A nanobody against ribosome-binding factor A

The surface this nanobody covers on bacterial ribosome-binding factor A spans beta strands, their neighbouring loops and parts of helices. It mixes charged side chains with small polar and hydrophobic ones.

Target: MSSKSADKHPYPRSARVNEILREVISDVIVRLEDLDDRLGLLTVTGVETTPDLRHATVFFDSLTPEAKAGLEDRRVQIQGQVNAQTKMKRTPKLDFRIDPAVRSGESVEEIIRRLHAEDEQN

Starting nanobody: QVQLVESGGGLVQAGGSLRLSCAASGSLFNVAKMGWYRQAPGKQRELVAAINIVGRTSYADSVKGRFTISRDNAKNTVYLQMNSLKPGDTAVYYCNLLQYPGPRAIAYWGQGTQVTVSS

Structure prediction before any mutation:
């Protein structure tokens, strides 16, 4: 058997990648919080990668506009440290979002409206 | 699995102080952060203060310099010392705990404790 390129289990691999990325990204961000006061105190609640591993959404329990701006300014730095720590052949491009599951202050109307607008793409 | 027990709320005059407590119990594992949120009538719940496992803290701009969050390392208990209280601090205060029992974080919430600041 020469080489096999089709015999992998992407869902166990993808779930493992998400867990590794959550831990690594959390560590990177904690270190950045000492350097950039805009970040405050962020907690990564989860990471979801696309199946092709080109993109990853990083969810936070809270994310102020200032914190989001700080993360955006440092995106390439964060991605570089993720690559260095995970040794992945391809480092996904990171997108930073608030986790709707832990943001419980919204009205019922706002939650429903947001979910309908989001049924969307992702 | 995780229970949060809040105490310390009440009625206080403007300029006064209160200390909130929140004790966490149950299956505590890989606790990432504990904190306090508040919700006034007709408003969205907002983060007030948080403290992570290594003791780093953060505060909403509206409470900086007046409120202090702290943690008892041995008891999984967080405190919110609230000084120089203003009528605008009137809200239900909720304790929050975020931990990783698996690959995703799970948030736990207390029942809330009322803080009322009279002018």

Numbering runs sequentially along each chain, without an antibody scheme. Every structure and binding effect here is computed, and however plausible, none is measured. Substitutions are always in the nanobody, and each variant is compared with the parent, the best design so far.

What happens with alanine 50 to valine in CDR2 and arginine 104 to leucine in CDR3? Ala50 grazes the target's Leu41, while Arg104 rests on its Gly46 and forms salt bridges with Glu48 and Asp99.

Prediction: The variant is far less likely to bind, by the model, which finds no reliable pose. Losing the salt bridges is a plausible cause, though the valine may contribute.

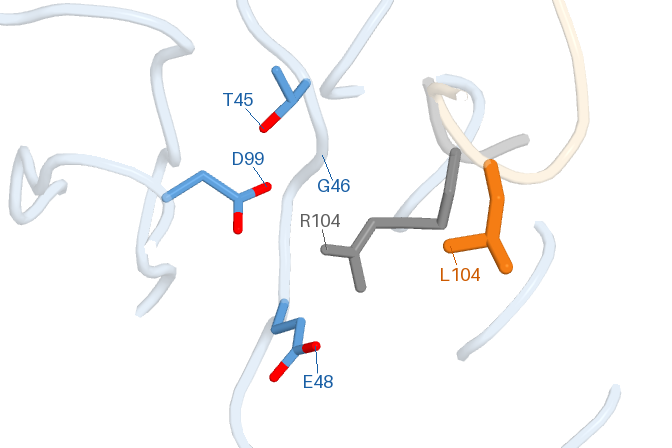
Arginine 104 to leucine near the target's Thr45, Gly46, Glu48 and Asp99, with the old side chain gray, the new one orange and target residues blue. Only one of the repeated predictions is pictured each time, with dashes for its possible hydrogen bonds; only those that persist from model to model count as bonds in the text.

How about tyrosine 100 to histidine with proline 101 to lysine, both in CDR3? Tyr100 lies against the target's Arg22 and hydrogen-bonds to its Val44 backbone; Pro101 has no lasting contact.

Prediction: Binding is expected to improve, and this becomes the parent. His100 hydrogen-bonds to Arg22, as does the backbone of the nanobody's Gly102, while Lys101 makes no steady contact. The nanobody's Trp109 gains the target's Val102, and its Leu98 loses Thr45. The loop may fit better around Arg22, through either substitution.

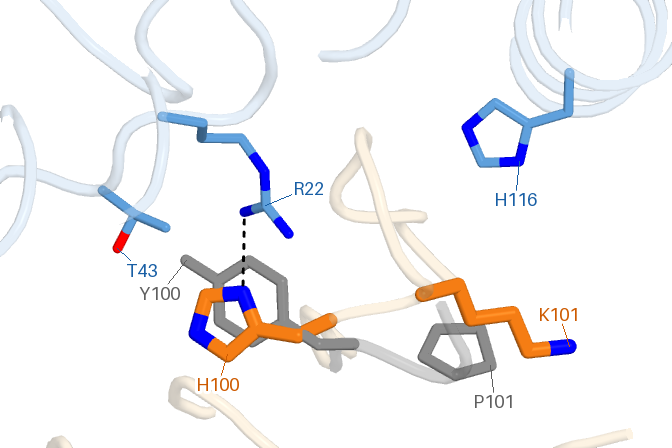
Tyrosine 100 to histidine and proline 101 to lysine, with the target's Arg22, Thr43 and His116.

What does glycine 102 to serine do? This CDR3 glycine hydrogen-bonds through its backbone to the target's Arg22.

Prediction: The substitution is expected to enhance affinity and is carried forward. Ser102 hydrogen-bonds to the target's Glu19, and the Lys101 backbone takes over at Arg22. Leu98 regains Thr45, and Arg104 meets the target's Phe59. Serine probably adds a polar partner while steadying the loop.

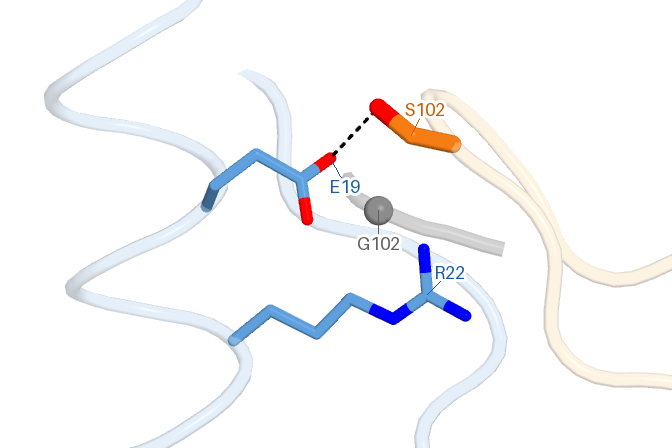
Glycine 102 to serine, with the target's Glu19 and Arg22.

What follows from leucine 98 to aspartate? In CDR3, Leu98 sits against the target's Thr43, Thr45 and Asp61.

Prediction: Predicted binding is sharply reduced, with no dependable pose. Aspartate likely gives up hydrophobic packing and buries a negative charge beside Asp61.

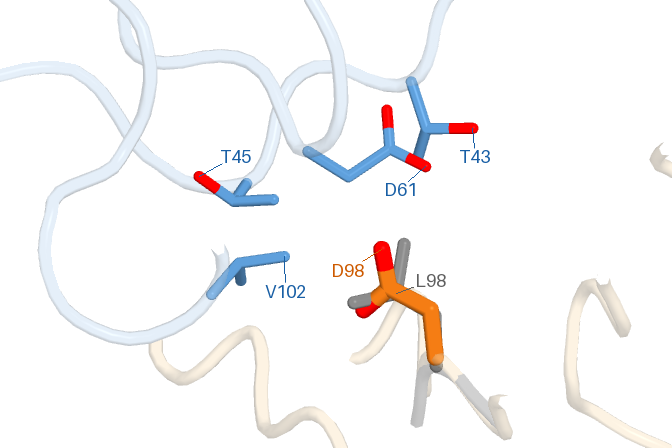
Leucine 98 to aspartate, with the target's Thr43, Thr45, Asp61 and Val102.

In CDR2, what comes of asparagine 52 to valine with serine 58 to aspartate? Both original residues touch the target's Leu41.

Prediction: The pair is predicted to impair binding, so the parent stays. Both replacements still touch Leu41, but the backbones of the nanobody's Lys101 and Pro103 lose their hydrogen bonds to Arg22. The local contacts do not explain that distant loss.

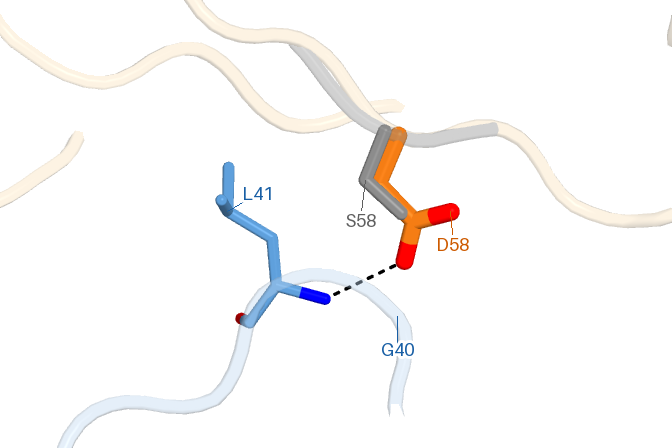
Serine 58 to aspartate, with the target's Gly40 and Leu41.

What if CDR3 takes serine 102 to aspartate and tyrosine 108 to valine? Ser102 hydrogen-bonds to the target's Glu19; Tyr108 has no regular partner on the target.

Prediction: By the model, this variant is much less likely to bind, and its placement is uncertain. Aspartate may repel Glu19, although the valine could also matter.

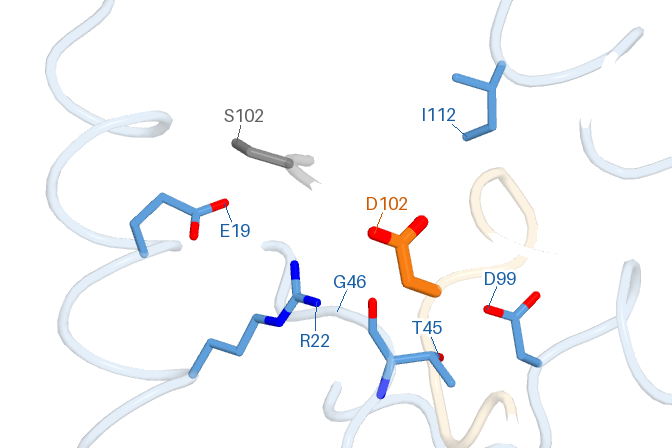
Serine 102 to aspartate, with target residues including Glu19 and Arg22.

How does serine 58 to arginine fare alongside arginine 104 to lysine? Ser58 touches the target's Leu41, and Arg104 pairs with Glu48 and Asp99 while leaning on Phe59.

Prediction: The pair is expected to reduce affinity greatly, and no convincing pose emerges. Lysine keeps the charge but may lack the reach and broad guanidinium group to bridge both acids. Arg58 could equally be responsible.

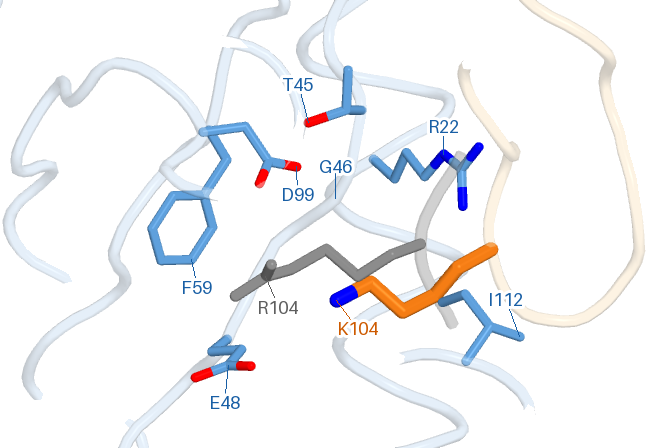
Arginine 104 to lysine, with target residues including Glu48, Phe59 and Asp99.

And arginine 56 to tyrosine with arginine 104 to valine? In CDR2, Arg56 forms salt bridges with the target's Glu33 and Asp34 and touches Leu41; Arg104 engages Glu48, Asp99 and Phe59.

Prediction: Predicted binding falls steeply, leaving no trustworthy pose. Two acidic patches lose their positive partners, and either loss might suffice.

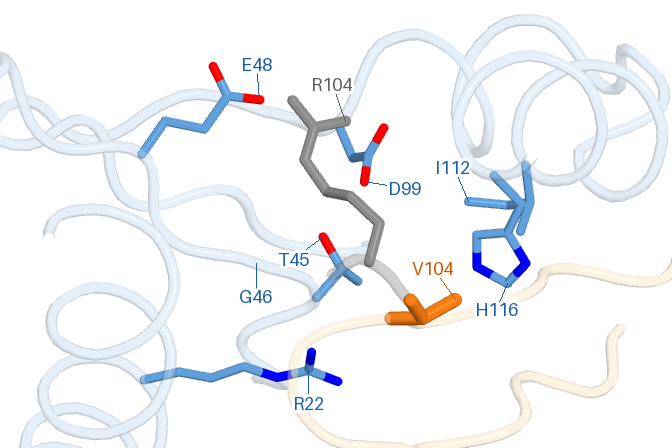
Arginine 104 to valine, with target residues including Gly46, Glu48 and Asp99.

What about lysine 101 to leucine with alanine 105 to proline, in CDR3? The Lys101 backbone bonds to the target's Arg22. Ala105 lies against Thr45, and their backbones are hydrogen-bonded.

Prediction: The model cannot settle on a pose and finds binding far less likely. Proline has no amide hydrogen and restricts the backbone, so it may disrupt the pairing with Thr45; the leucine's share is unknown.

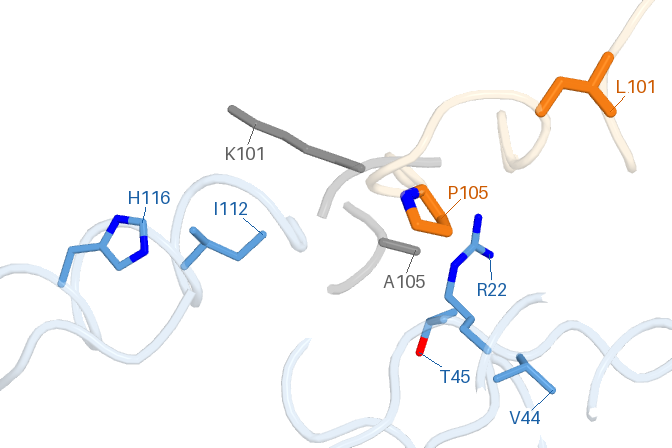
Alanine 105 to proline and lysine 101 to leucine, with target residues including Arg22, Val44 and Thr45.

What does arginine 104 to aspartate do alone? The arginine contacts the target's Glu48, Asp99 and Phe59.

Prediction: It is predicted to impair binding severely, with no credible pose. This isolates position 104, where charge reversal presumably turns attraction to the two acids into repulsion.

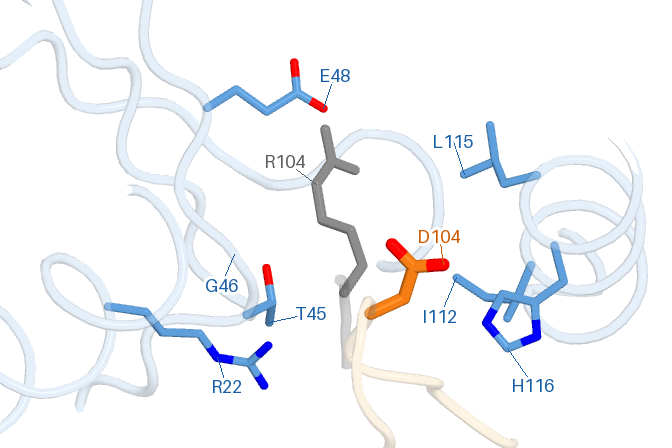
Arginine 104 to aspartate, with target residues including Thr45, Gly46 and Glu48.

Where does tyrosine 108 to proline lead? Tyr108, near the end of CDR3, has no persistent target contact.

Prediction: Modelled binding is greatly reduced, and the pose is unresolved. Contacts do not account for this; the tyrosine may support the loop's shape, or proline may distort it.

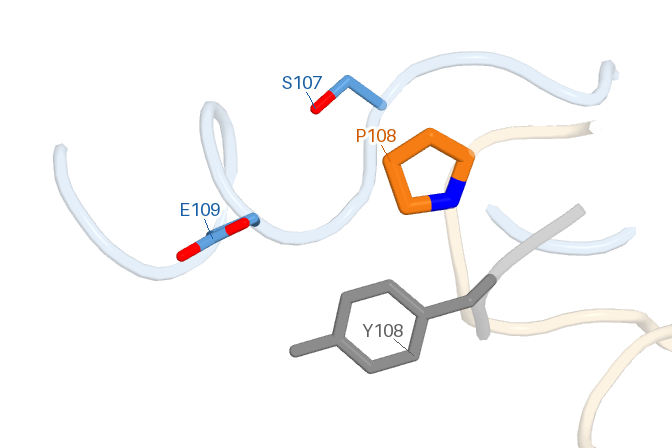
Tyrosine 108 to proline, with the target's Ser107 and Glu109.

What results from arginine 104 to serine with tyrosine 108 to glycine? Arg104 meets the target's Glu48, Asp99 and Phe59, while Tyr108 holds no steady contact.

Prediction: A large drop in affinity is expected, without a reliable pose. Serine cannot form the salt bridges and glycine may loosen the loop, but the effects cannot be separated.

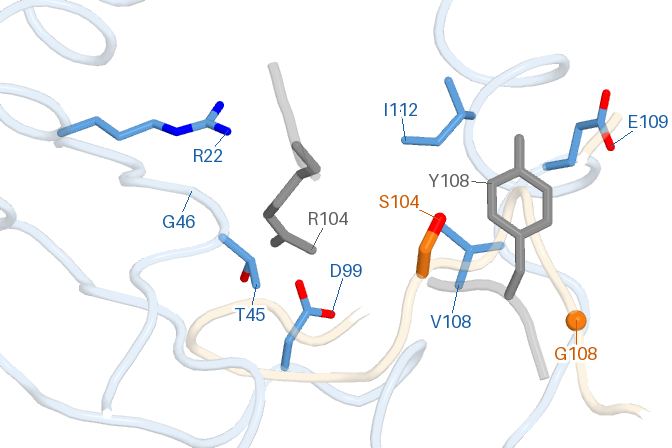
Arginine 104 to serine and tyrosine 108 to glycine, with target residues including Gly46, Asp99 and Glu109.

How do lysine 101 to tyrosine and alanine 107 to leucine play out? The Lys101 backbone bonds to the target's Arg22, and Ala107, also in CDR3, nestles against its Val102.

Prediction: Predicted binding is much reduced. Tyr101 keeps the backbone bond, but Leu107 only brushes the target's Asp61, Asp99, Ala101, Val102 and Val108. The nanobody's Tyr37 gains Val102 and the Asp61 backbone, while Leu98 loses Thr45 and Arg104 loses Phe59. Leucine's bulk may shift the fit, though the tyrosine cannot be excluded.

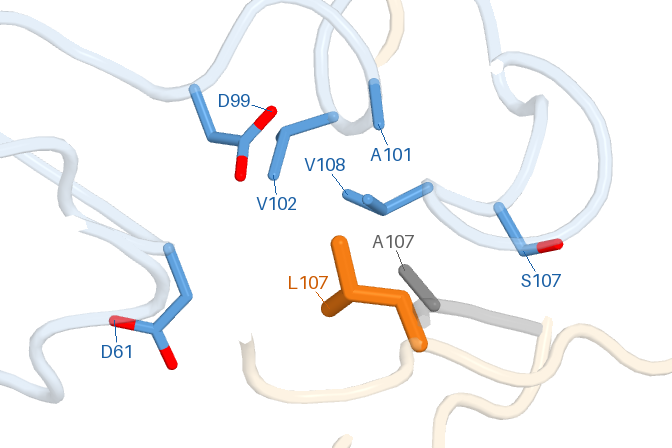
Alanine 107 to leucine, with target residues including Asp61, Asp99 and Val102.

What of isoleucine 106 to leucine with alanine 107 to glycine? In CDR3, Ile106 has no consistent target contact, and Ala107 touches the target's Val102.

Prediction: This variant is far less likely to bind, by the model, and lacks a clear pose. Glycine removes the methyl group facing Val102, and either substitution may unsettle the loop.

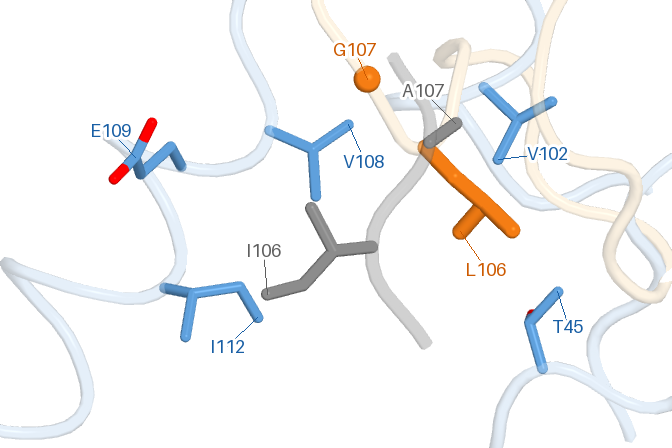
Isoleucine 106 to leucine and alanine 107 to glycine, with target residues including Thr45, Val102 and Val108.

What happens with serine 58 to tyrosine and alanine 105 to serine? Ser58 touches the target's Leu41; Ala105 rests on Thr45 and pairs with its backbone.

Prediction: Together they are predicted to improve binding, and the variant becomes the parent. Tyr58 covers the target's Gly40 as well as Leu41. Ser105 keeps the Thr45 contacts and adds a hydrogen bond to Arg22. The broader ring and the added hydroxyl could each help.

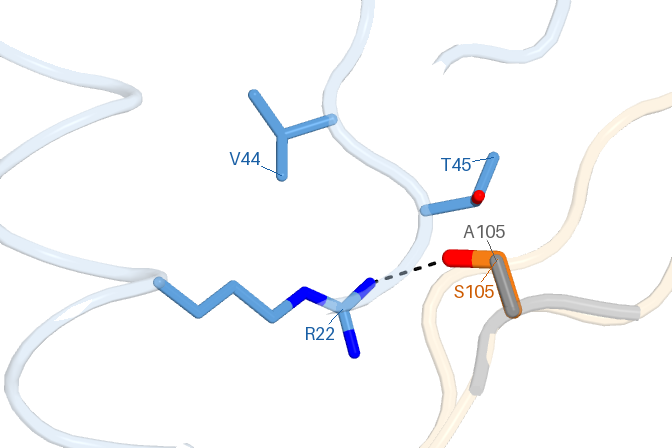
Alanine 105 to serine, with the target's Arg22, Val44 and Thr45.

What comes of lysine 33 to arginine with asparagine 52 to serine? In CDR1, Lys33 lies against the target's Leu41, hydrogen-bonds to that residue's backbone and to Thr43, and forms a salt bridge with Asp61. Asn52 also touches Leu41.

Prediction: The pair is expected to reduce affinity sharply, and no firm pose is found. Arginine may not fit a network arranged around lysine's compact tip, and serine may cover Leu41 less well.

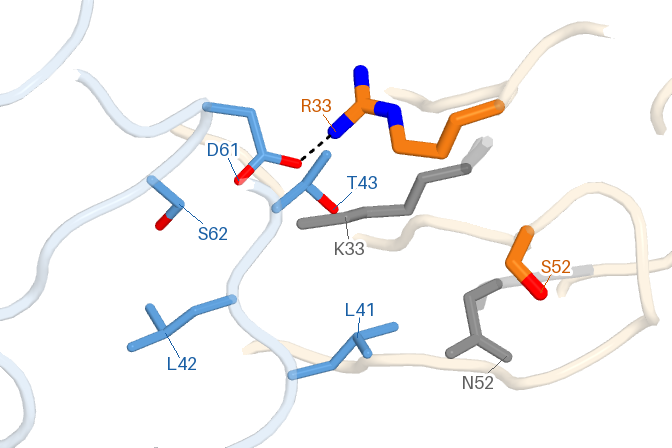
Lysine 33 to arginine and asparagine 52 to serine, with target residues including Leu41, Thr43 and Asp61.

The best design overall carries Tyr58, His100, Lys101, Ser102 and Ser105. Its modelled interface is confident, and its predicted binding is far better than that of the starting nanobody.

Final nanobody: QVQLVESGGGLVQAGGSLRLSCAASGSLFNVAKMGWYRQAPGKQRELVAAINIVGRTYYADSVKGRFTISRDNAKNTVYLQMNSLKPGDTAVYYCNLLQHKSPRSIAYWGQGTQVTVSS

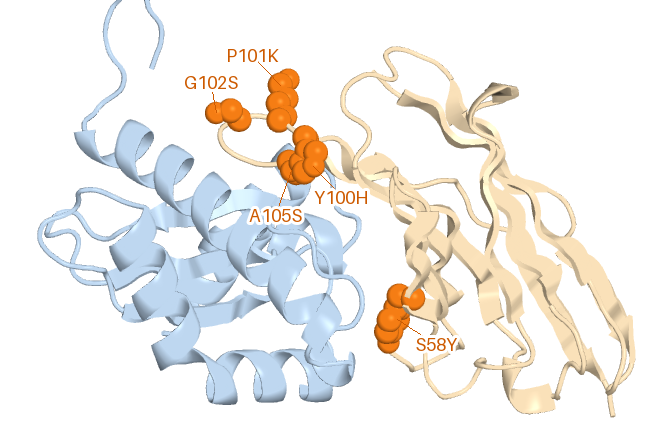
The final complex, with the target pale blue, the nanobody pale orange and side chains that differ from the start as orange spheres.

For this target, the predictions favor positive side chains facing its acids: the nanobody's Arg104 at Glu48 and Asp99, Lys33 at Asp61, and Arg56 at Asp34. They favor hydrophobic packing from Leu98 over the target's Thr43 and Thr45, from Tyr58 beside Asn52 over Leu41, and from a small Ala107 with Trp109 against Val102. In CDR3, serines at 102 and 105 suit the target's Glu19 and Arg22, while the loop's backbone bonds to Arg22 and Thr45.

The clearest things to avoid, by the model, are aspartate at nanobody positions 98 or 104 and proline at 108. Paired substitutions also suggest caution with any other replacement of Arg104 or Lys33, an acid at 102, proline at 105, or a change of size at 107.